# Reading the surface of SdhE with a minibinder

Let's begin with an arginine. It sits on a helix of our target, the FAD assembly factor SdhE from Piscirickettsiaceae, and offers a positive charge at a site it shares with glutamates, asparagines and alanines. Facing it is an 85-residue minibinder.

Here is the target: MALSQIERLKMLRLACRRGNSETESLLMAYWQNLFAMAEESGLNETRLTQFERLLQVNDQDLMQWCLRPDTAPDEWQPMLEAIRAAYRNASESNVWPAP

And here is the starting binder: MSQEEMEREVEEIVAELKGVKPRSEEESNDIGMLPVFLLRFIRGRLTEKQKGLFKIYYRKFVERYGREHPELLRRMERLIREKRQ

Structure prediction before any mutation:
Amino acid sequence: MALSQIERLKMLRLACRRGNSETESLLMAYWQNLFAMAEESGLNETRLTQFERLLQVNDQDLMQWCLRPDTAPDEWQPMLEAIRAAYRNASESNVWPAP
Amino acid sequence: MSQEEMEREVEEIVAELKGVKPRSEEESNDIGMLPVFLLRFIRGRLTEKQKGLFKIYYRKFVERYGREHPELLRRMERLIREKRQ
Repeated sequence: MALSQIERLKMLRLACRRGNSETESLLMAYWQNLFAMAEESGLNETRLTQFERLLQVNDQDLMQWCLRPDTAPDEWQPMLEAIRAAYRNASESNVWPAP
Repeated sequence: MSQEEMEREVEEIVAELKGVKPRSEEESNDIGMLPVFLLRFIRGRLTEKQKGLFKIYYRKFVERYGREHPELLRRMERLIREKRQ
């Protein structure tokens, strides 16, 4: 029996956890975008499958790639760019803490 | 415009948005988020925090695709104005 996209995303939420808070925040921002699309308007299955594959990468490489996308294999750079954009958009929607 | 008419209009706008061709995975994701916020907006389910996100994704659409899709932009602007009234 195949899991629904929502069920798969709920499992992936835990897979976004990392010891590095910036990496976790990046992954969670993208996760929240995918979850919202799956709930409201439809989520591209290829995009979800690619995210599942990314989260299976060993922790050290994934953390390095999230922090330094230029170090990632070419196949992952487009998704890592989208991940960082999701985080940037979420950050821009909030007032940054005052200095 | 009635709420039912606005909901019908937003569904048509969402279908048109799915036809817009992105040039990168970043743009594909950004366009994919716009239907989410349009639907939530029309259905009265945007939180104050989410309104900020909606503005960001809407602005990015206008900057990237507004010239190529002037009719779609006009439809969205009209719909947003109607809901705010």

That arginine is the target's Arg47. The binder's second helix runs past it and along target Asn33, Met37 and Glu40, while its third helix lies against target Asn89 and Ser93. Every structure and binding change you will hear about is a computational prediction, not an observation. Each trial edits the binder and is compared with the best design so far, which I call the parent sequence.

## The binder's second helix

Trial 1 is S28Y/N29Y. Binder Ser28 hydrogen-bonds to target Arg47, while binder Asn29 rests against target Tyr30 and hydrogen-bonds to target Asn33. The pair is predicted to come out far behind the parent sequence. No reliable bound arrangement emerges. Two aromatic rings may be too much where small polar groups sat, though we can't blame either one separately.

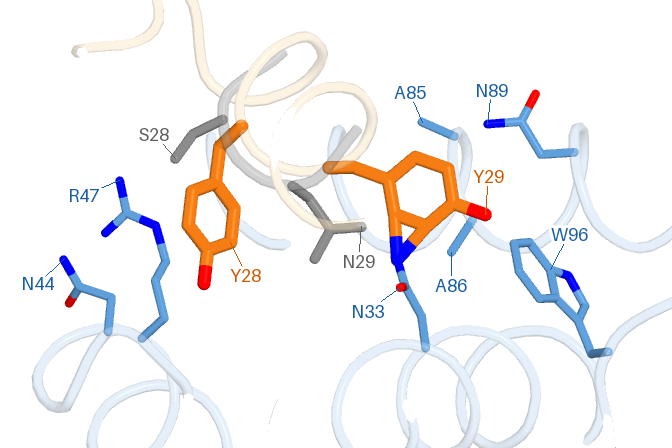
S28Y/N29Y near target Asn33, Asn44 and Arg47, with old side chains in gray, new ones in orange and target residues in blue. In every panel, a dashed line is a polar contact in that particular model; the discussion ignores those that don't recur across predictions.

Trial 2 is M33P/V36D. Binder Met33 lies against target Asn33 and Met37, and binder Val36 against target Ala36, Met37 and Glu40. In the model, this variant binds much more loosely, and its placement is uncertain. Both edits are plausible culprits: proline disrupts helices, and aspartate brings negative charge toward the target's Glu40.

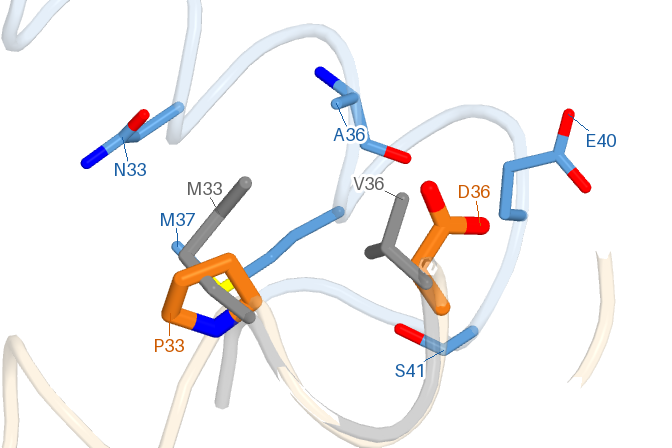
M33P/V36D laid onto the parent's pose, beside target Asn33, Ala36, Met37 and Glu40.

Trial 3 is E25V/Y57F. Binder Glu25 forms a salt bridge with target Arg47 and touches target Pro78. On the third helix, binder Tyr57 hydrogen-bonds to target Asn33 and Asn89, also leaning on the latter. Binding is expected to decrease sharply, with no dependable picture of the complex. Both edits remove polar groups, and we can't separate their effects.

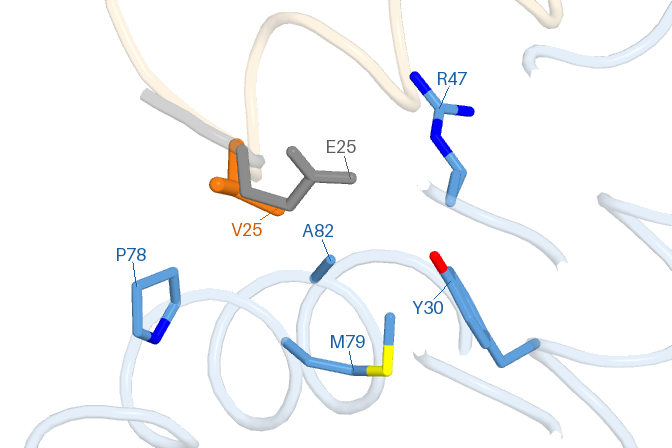
E25V with target Tyr30, Arg47, Pro78 and Ala82.

Trial 4, M33E/V36I, returns to the binder methionine and valine that flank target Met37. The variant is predicted to lose a great deal of affinity, and it finds no convincing position on the target. Glutamate may be costly to bury where methionine lay, or isoleucine may crowd its neighbours.

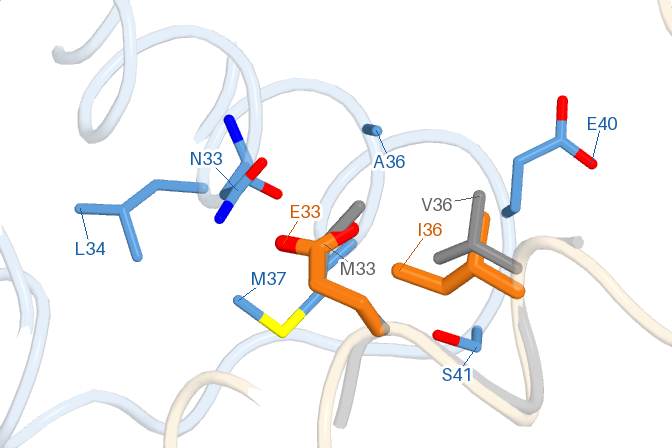
M33E/V36I laid onto the parent's pose, near target Asn33, Ala36, Met37 and Glu40.

Trial 5 is E25A alone, replacing the binder glutamate that pairs with target Arg47 and touches target Pro78. It should come out ahead of the parent sequence, by the model's estimate, so we carry it forward.

Binder Ala25 nestles against target Pro78 and Glu81. Binder Glu26 now touches that same Glu81 and gains a backbone hydrogen bond with it, despite their like charges, while binder Tyr57 loses its bond to target Asn33. My reading is that a small side chain lets this end of the helix settle closer, which outweighs the lost salt bridge.

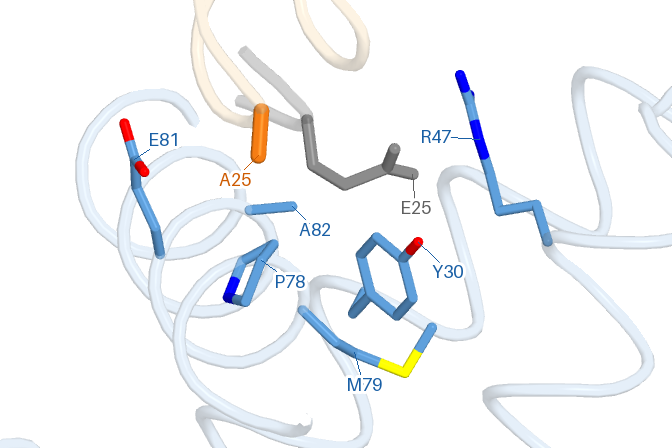
E25A among target Arg47, Pro78, Glu81 and Ala82.

## Facing the target's last helix

Trial 6 is K60G. In our new parent sequence, binder Lys60 hydrogen-bonds to target Asn89. The variant is modelled to bind far more loosely. Glycine makes no lasting contact, and although binder Lys18 now leans on target Ser41, the recent gains at target Glu81 partly disappear. Losing the hydrogen bond probably matters, and glycine may also loosen the helix.

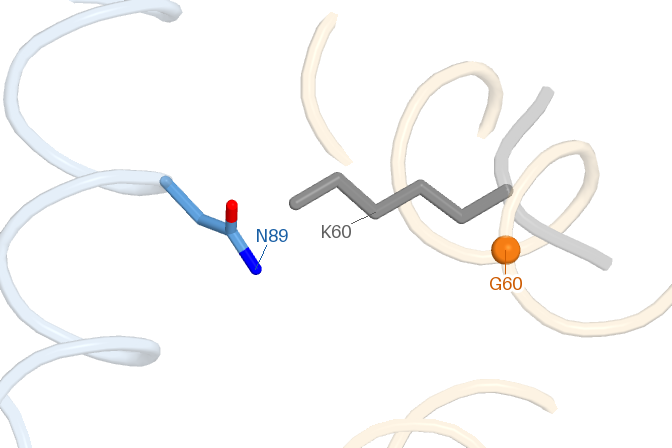
K60G opposite target Asn89.

Trial 7 is L53F, where the binder's leucine sits against target Asn89 and Ser93. We expect binding to fall steeply from the parent's level. The model can't place this binder with any assurance. Both side chains are hydrophobic, so I suspect shape: a rigid ring may not fit where a branched chain does.

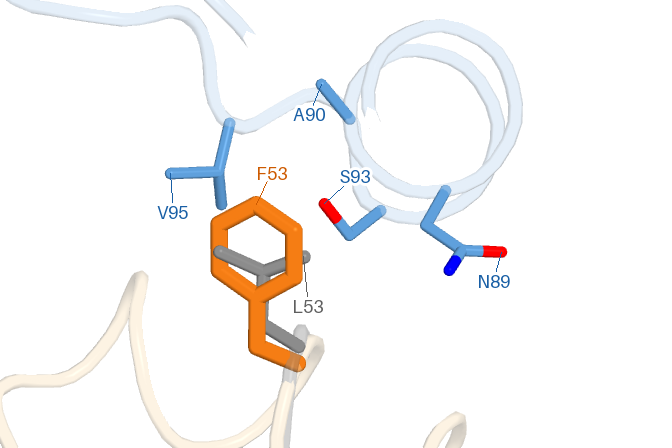
L53F beside target Asn89, Ala90, Ser93 and Val95.

Trial 8 is E26R. Binder Glu26 forms a salt bridge with target Arg88, touches target Ala85 and Glu81, and has that backbone bond to Glu81. The predicted loss of affinity is large. Arginine keeps only the Ala85 contact, and binder Ala25 lets go of target Glu81. You might expect a positive charge to suit Glu81, but no pairing appears, and it presumably sits poorly near Arg88.

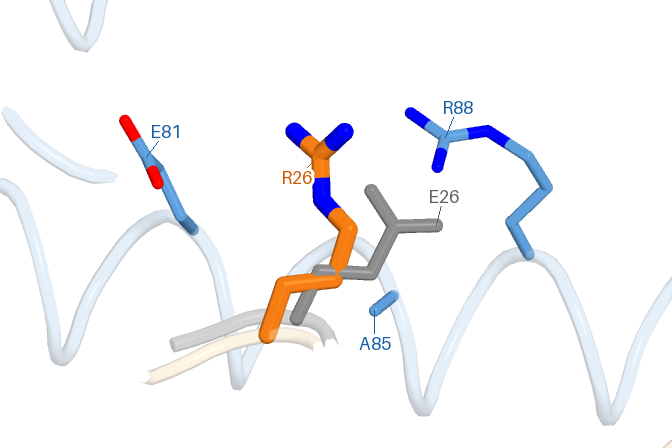
E26R with target Glu81, Ala85 and Arg88.

Trial 9 is R40K/Y57F. Binder Arg40 makes salt bridges with target Glu39 and Glu40, and binder Tyr57 still hydrogen-bonds to target Asn89. The prediction puts this variant behind the parent sequence.

Lysine preserves the salt bridges and reaches target Ala36, but phenylalanine only grazes target Asn33 and Asn89. Elsewhere, binder Lys60 pairs with target Glu92, while binder Lys18 and Ala25 lose hold of target Ser41 and Pro78 respectively. The missing hydroxyl is a reasonable suspect, although Y57F is never tried alone.

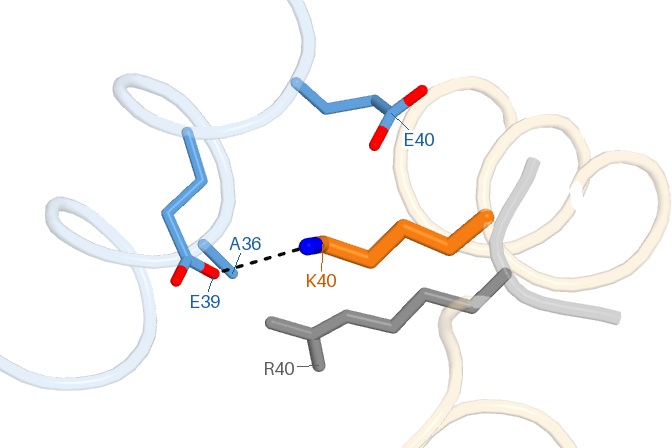
R40K near target Ala36, Glu39 and Glu40.

## From target Pro78 across to Ser41

Trial 10 is A25K, at the binder alanine tucked against target Pro78 and Glu81. This binder is computed to hold the target much more loosely, with no trustworthy docking arrangement. Lysine is long and brings positive charge near target Arg47. Since alanine also outdoes glutamate here, size looks like the common thread.

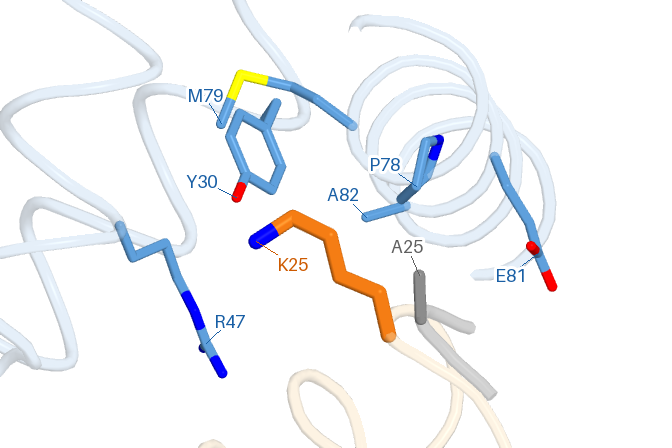
A25K laid onto the parent's pose, near target Arg47, Pro78 and Glu81.

Trial 11 is V36A, at the binder valine touching target Ala36, Met37 and Glu40. Binding is expected to decrease substantially. The alanine still reaches target Ala36 and Glu40, but no longer Met37. This single edit suggests that the valine's methyl groups provide useful hydrophobic contact with that methionine.

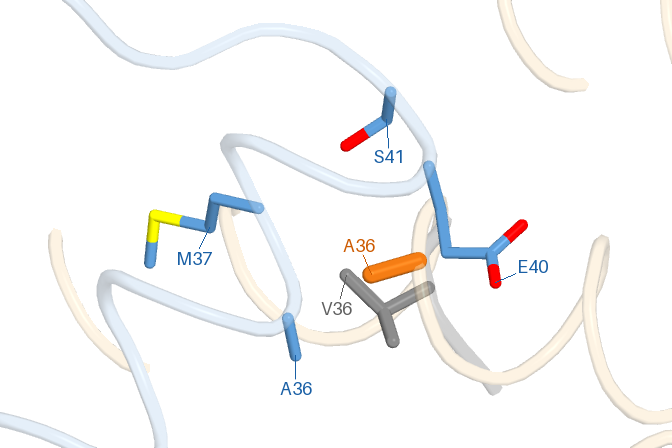
V36A facing target Ala36, Met37, Glu40 and Ser41.

Trial 12 is A25P/E26L. Binder Ala25 touches target Pro78 and Glu81, and binder Glu26 engages target Glu81, Ala85 and Arg88. The variant is predicted to give up a lot of affinity. Proline retains only Pro78, and leucine only Ala85. As with E26R, the salt bridge to Arg88 and the Glu81 contacts vanish, which may explain the loss, though proline could contribute too.

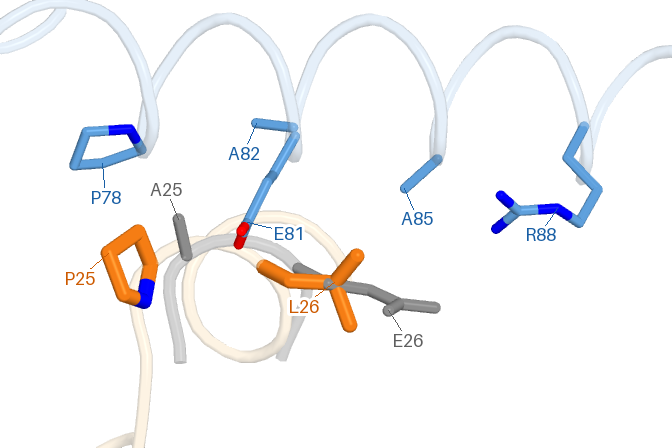
A25P/E26L with target Pro78, Glu81, Ala85 and Arg88.

Trial 13 is M33L/G52T. Binder Met33 rests on target Asn33 and Met37, while binder Gly52 just brushes target Ser93. Computationally, the pair should finish far behind the parent sequence, and no clear binding mode survives. Leucine may lack methionine's reach and flexibility, or threonine may need room that isn't there.

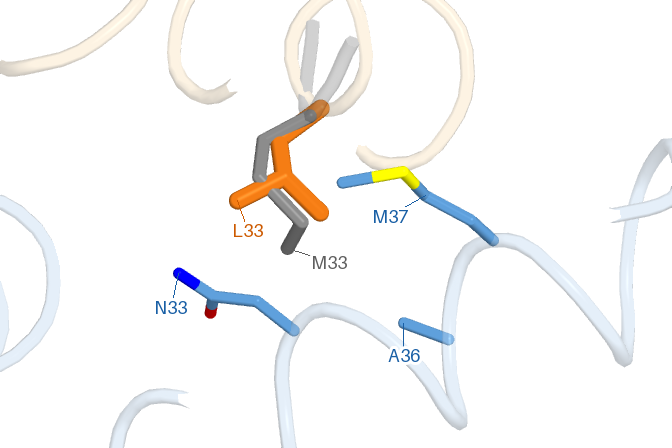
M33L beside target Asn33, Ala36 and Met37.

Trial 14 is K18Y, on the binder's first helix, where lysine hydrogen-bonds to the backbone of target Ser41. Modelled binding is far looser, and the complex is poorly defined. A stiff ring probably can't reach that backbone as a flexible lysine does, although one peripheral bond hardly explains so large a change.

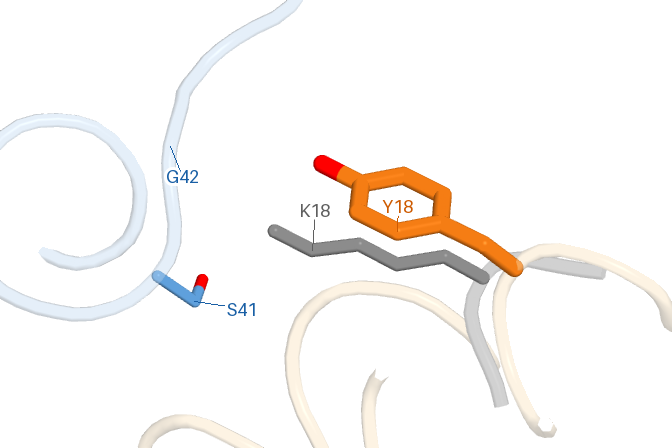
K18Y laid onto the parent's pose, next to target Ser41 and Gly42.

## Around target Met37 and Arg47

Trial 15 is N29D. In the parent sequence, binder Asn29 hydrogen-bonds to target Asn33 and touches target Ala82. Binding is expected to drop markedly.

Aspartate trades those contacts for a salt bridge with target Arg47. Binder Tyr57 regains its bond to target Asn33, but binder Lys18 loses target Ser41, and contacts with target Glu81 slip. Asparagine's side chain can donate a hydrogen bond and aspartate's cannot, so this spot seems to prefer a small, neutral amide.

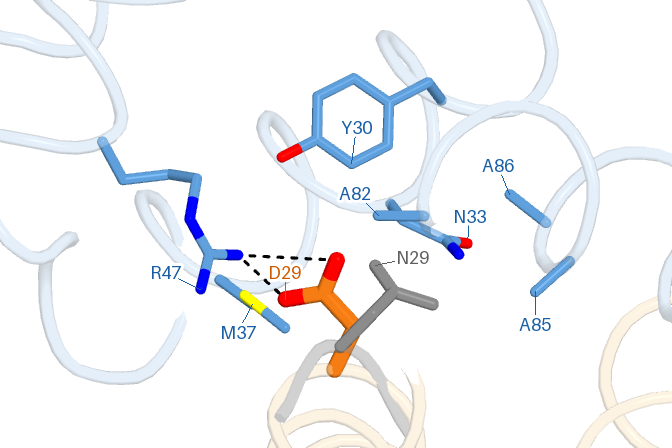
N29D among target Tyr30, Asn33, Arg47 and Ala82.

Trial 16 is G32R/G52S. Binder Gly32 only skims target Met37 and Ser41, and binder Gly52 skims target Ser93. The variant is predicted to lose affinity.

The new arginine lies against target Met37 and Arg47, bringing positive charges together, while the serine finds no consistent partner. The binder shifts, gaining contacts along its third helix but losing those of its Lys18 and Ala25. Repulsion and crowding are likely causes, though the serine's share is unknown.

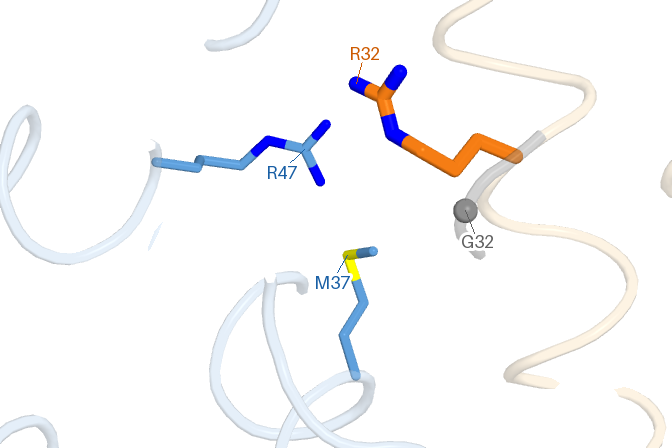
G32R against target Met37 and Arg47.

Trial 17 is S28E/P35Q. Binder Ser28 hydrogen-bonds to target Arg47, and binder Pro35 makes only glancing contact with target Ser41. This pair is predicted to come out ahead, and it becomes the parent sequence.

Binder Glu28 lies along target Arg47, forms a salt bridge with it and hydrogen-bonds to target Asn44. Binder Gln35 settles against target Ser41. Some contacts with target Glu81 go, as does the bond from binder Asp30 to target Asn89. The charge pairing may help, and so may removing a proline from a helix, but neither edit is tested alone.

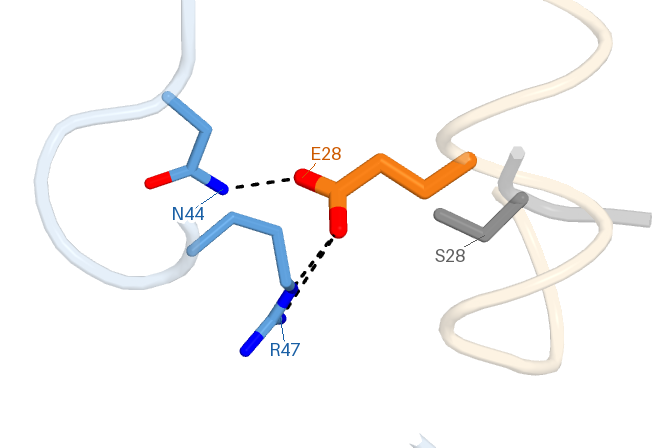
S28E with target Asn44 and Arg47.

## The whole interface

The best design overall carries E25A/S28E/P35Q. It is predicted to bind far better than the starting binder, and its interface is modelled with confidence.

Here is its sequence: MSQEEMEREVEEIVAELKGVKPRSAEEENDIGMLQVFLLRFIRGRLTEKQKGLFKIYYRKFVERYGREHPELLRRMERLIREKRQ

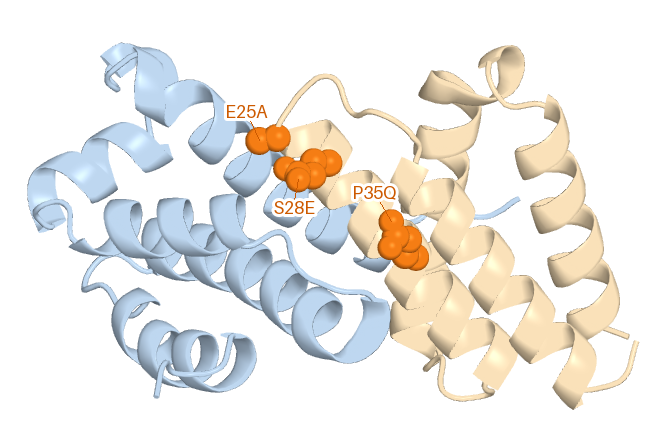
The final complex, with the target in pale blue, the binder in pale orange and side chains that differ from the start as orange spheres.

So what does this target want? The predictions favor a binder whose second helix carries much of the interface: a small alanine at 25 against target Pro78, and glutamate at 26 near target Ala85 and Arg88. They favor glutamate at binder position 28 for target Arg47 and Asn44, together with glutamine at 35 for target Ser41. Where that acid sits seems to matter, since salt bridges to Arg47 from positions 25 and 29 belong to designs that fare worse than their neutral counterparts.

In the middle, the predictions favor keeping binder Asn29, the flexible Met33 against target Asn33, and Val36 against target Met37. Binder Arg40 and Arg45 supply positive charge for target Glu40, and binder Lys18 reaches the backbone of target Ser41. On the third helix, binder Leu53 and Ile56 cover target Asn89 and Ser93, with hydrogen-bonding side chains favored at 57 and 60.

The predictions argue against aromatic rings at binder positions 18 and 53, positive charge at 25 or 26, an acid at 29, and trimming 36 or 60. On the less direct evidence of paired edits, they also discourage bulk at 32 and 52 and replacing the methionine at 33.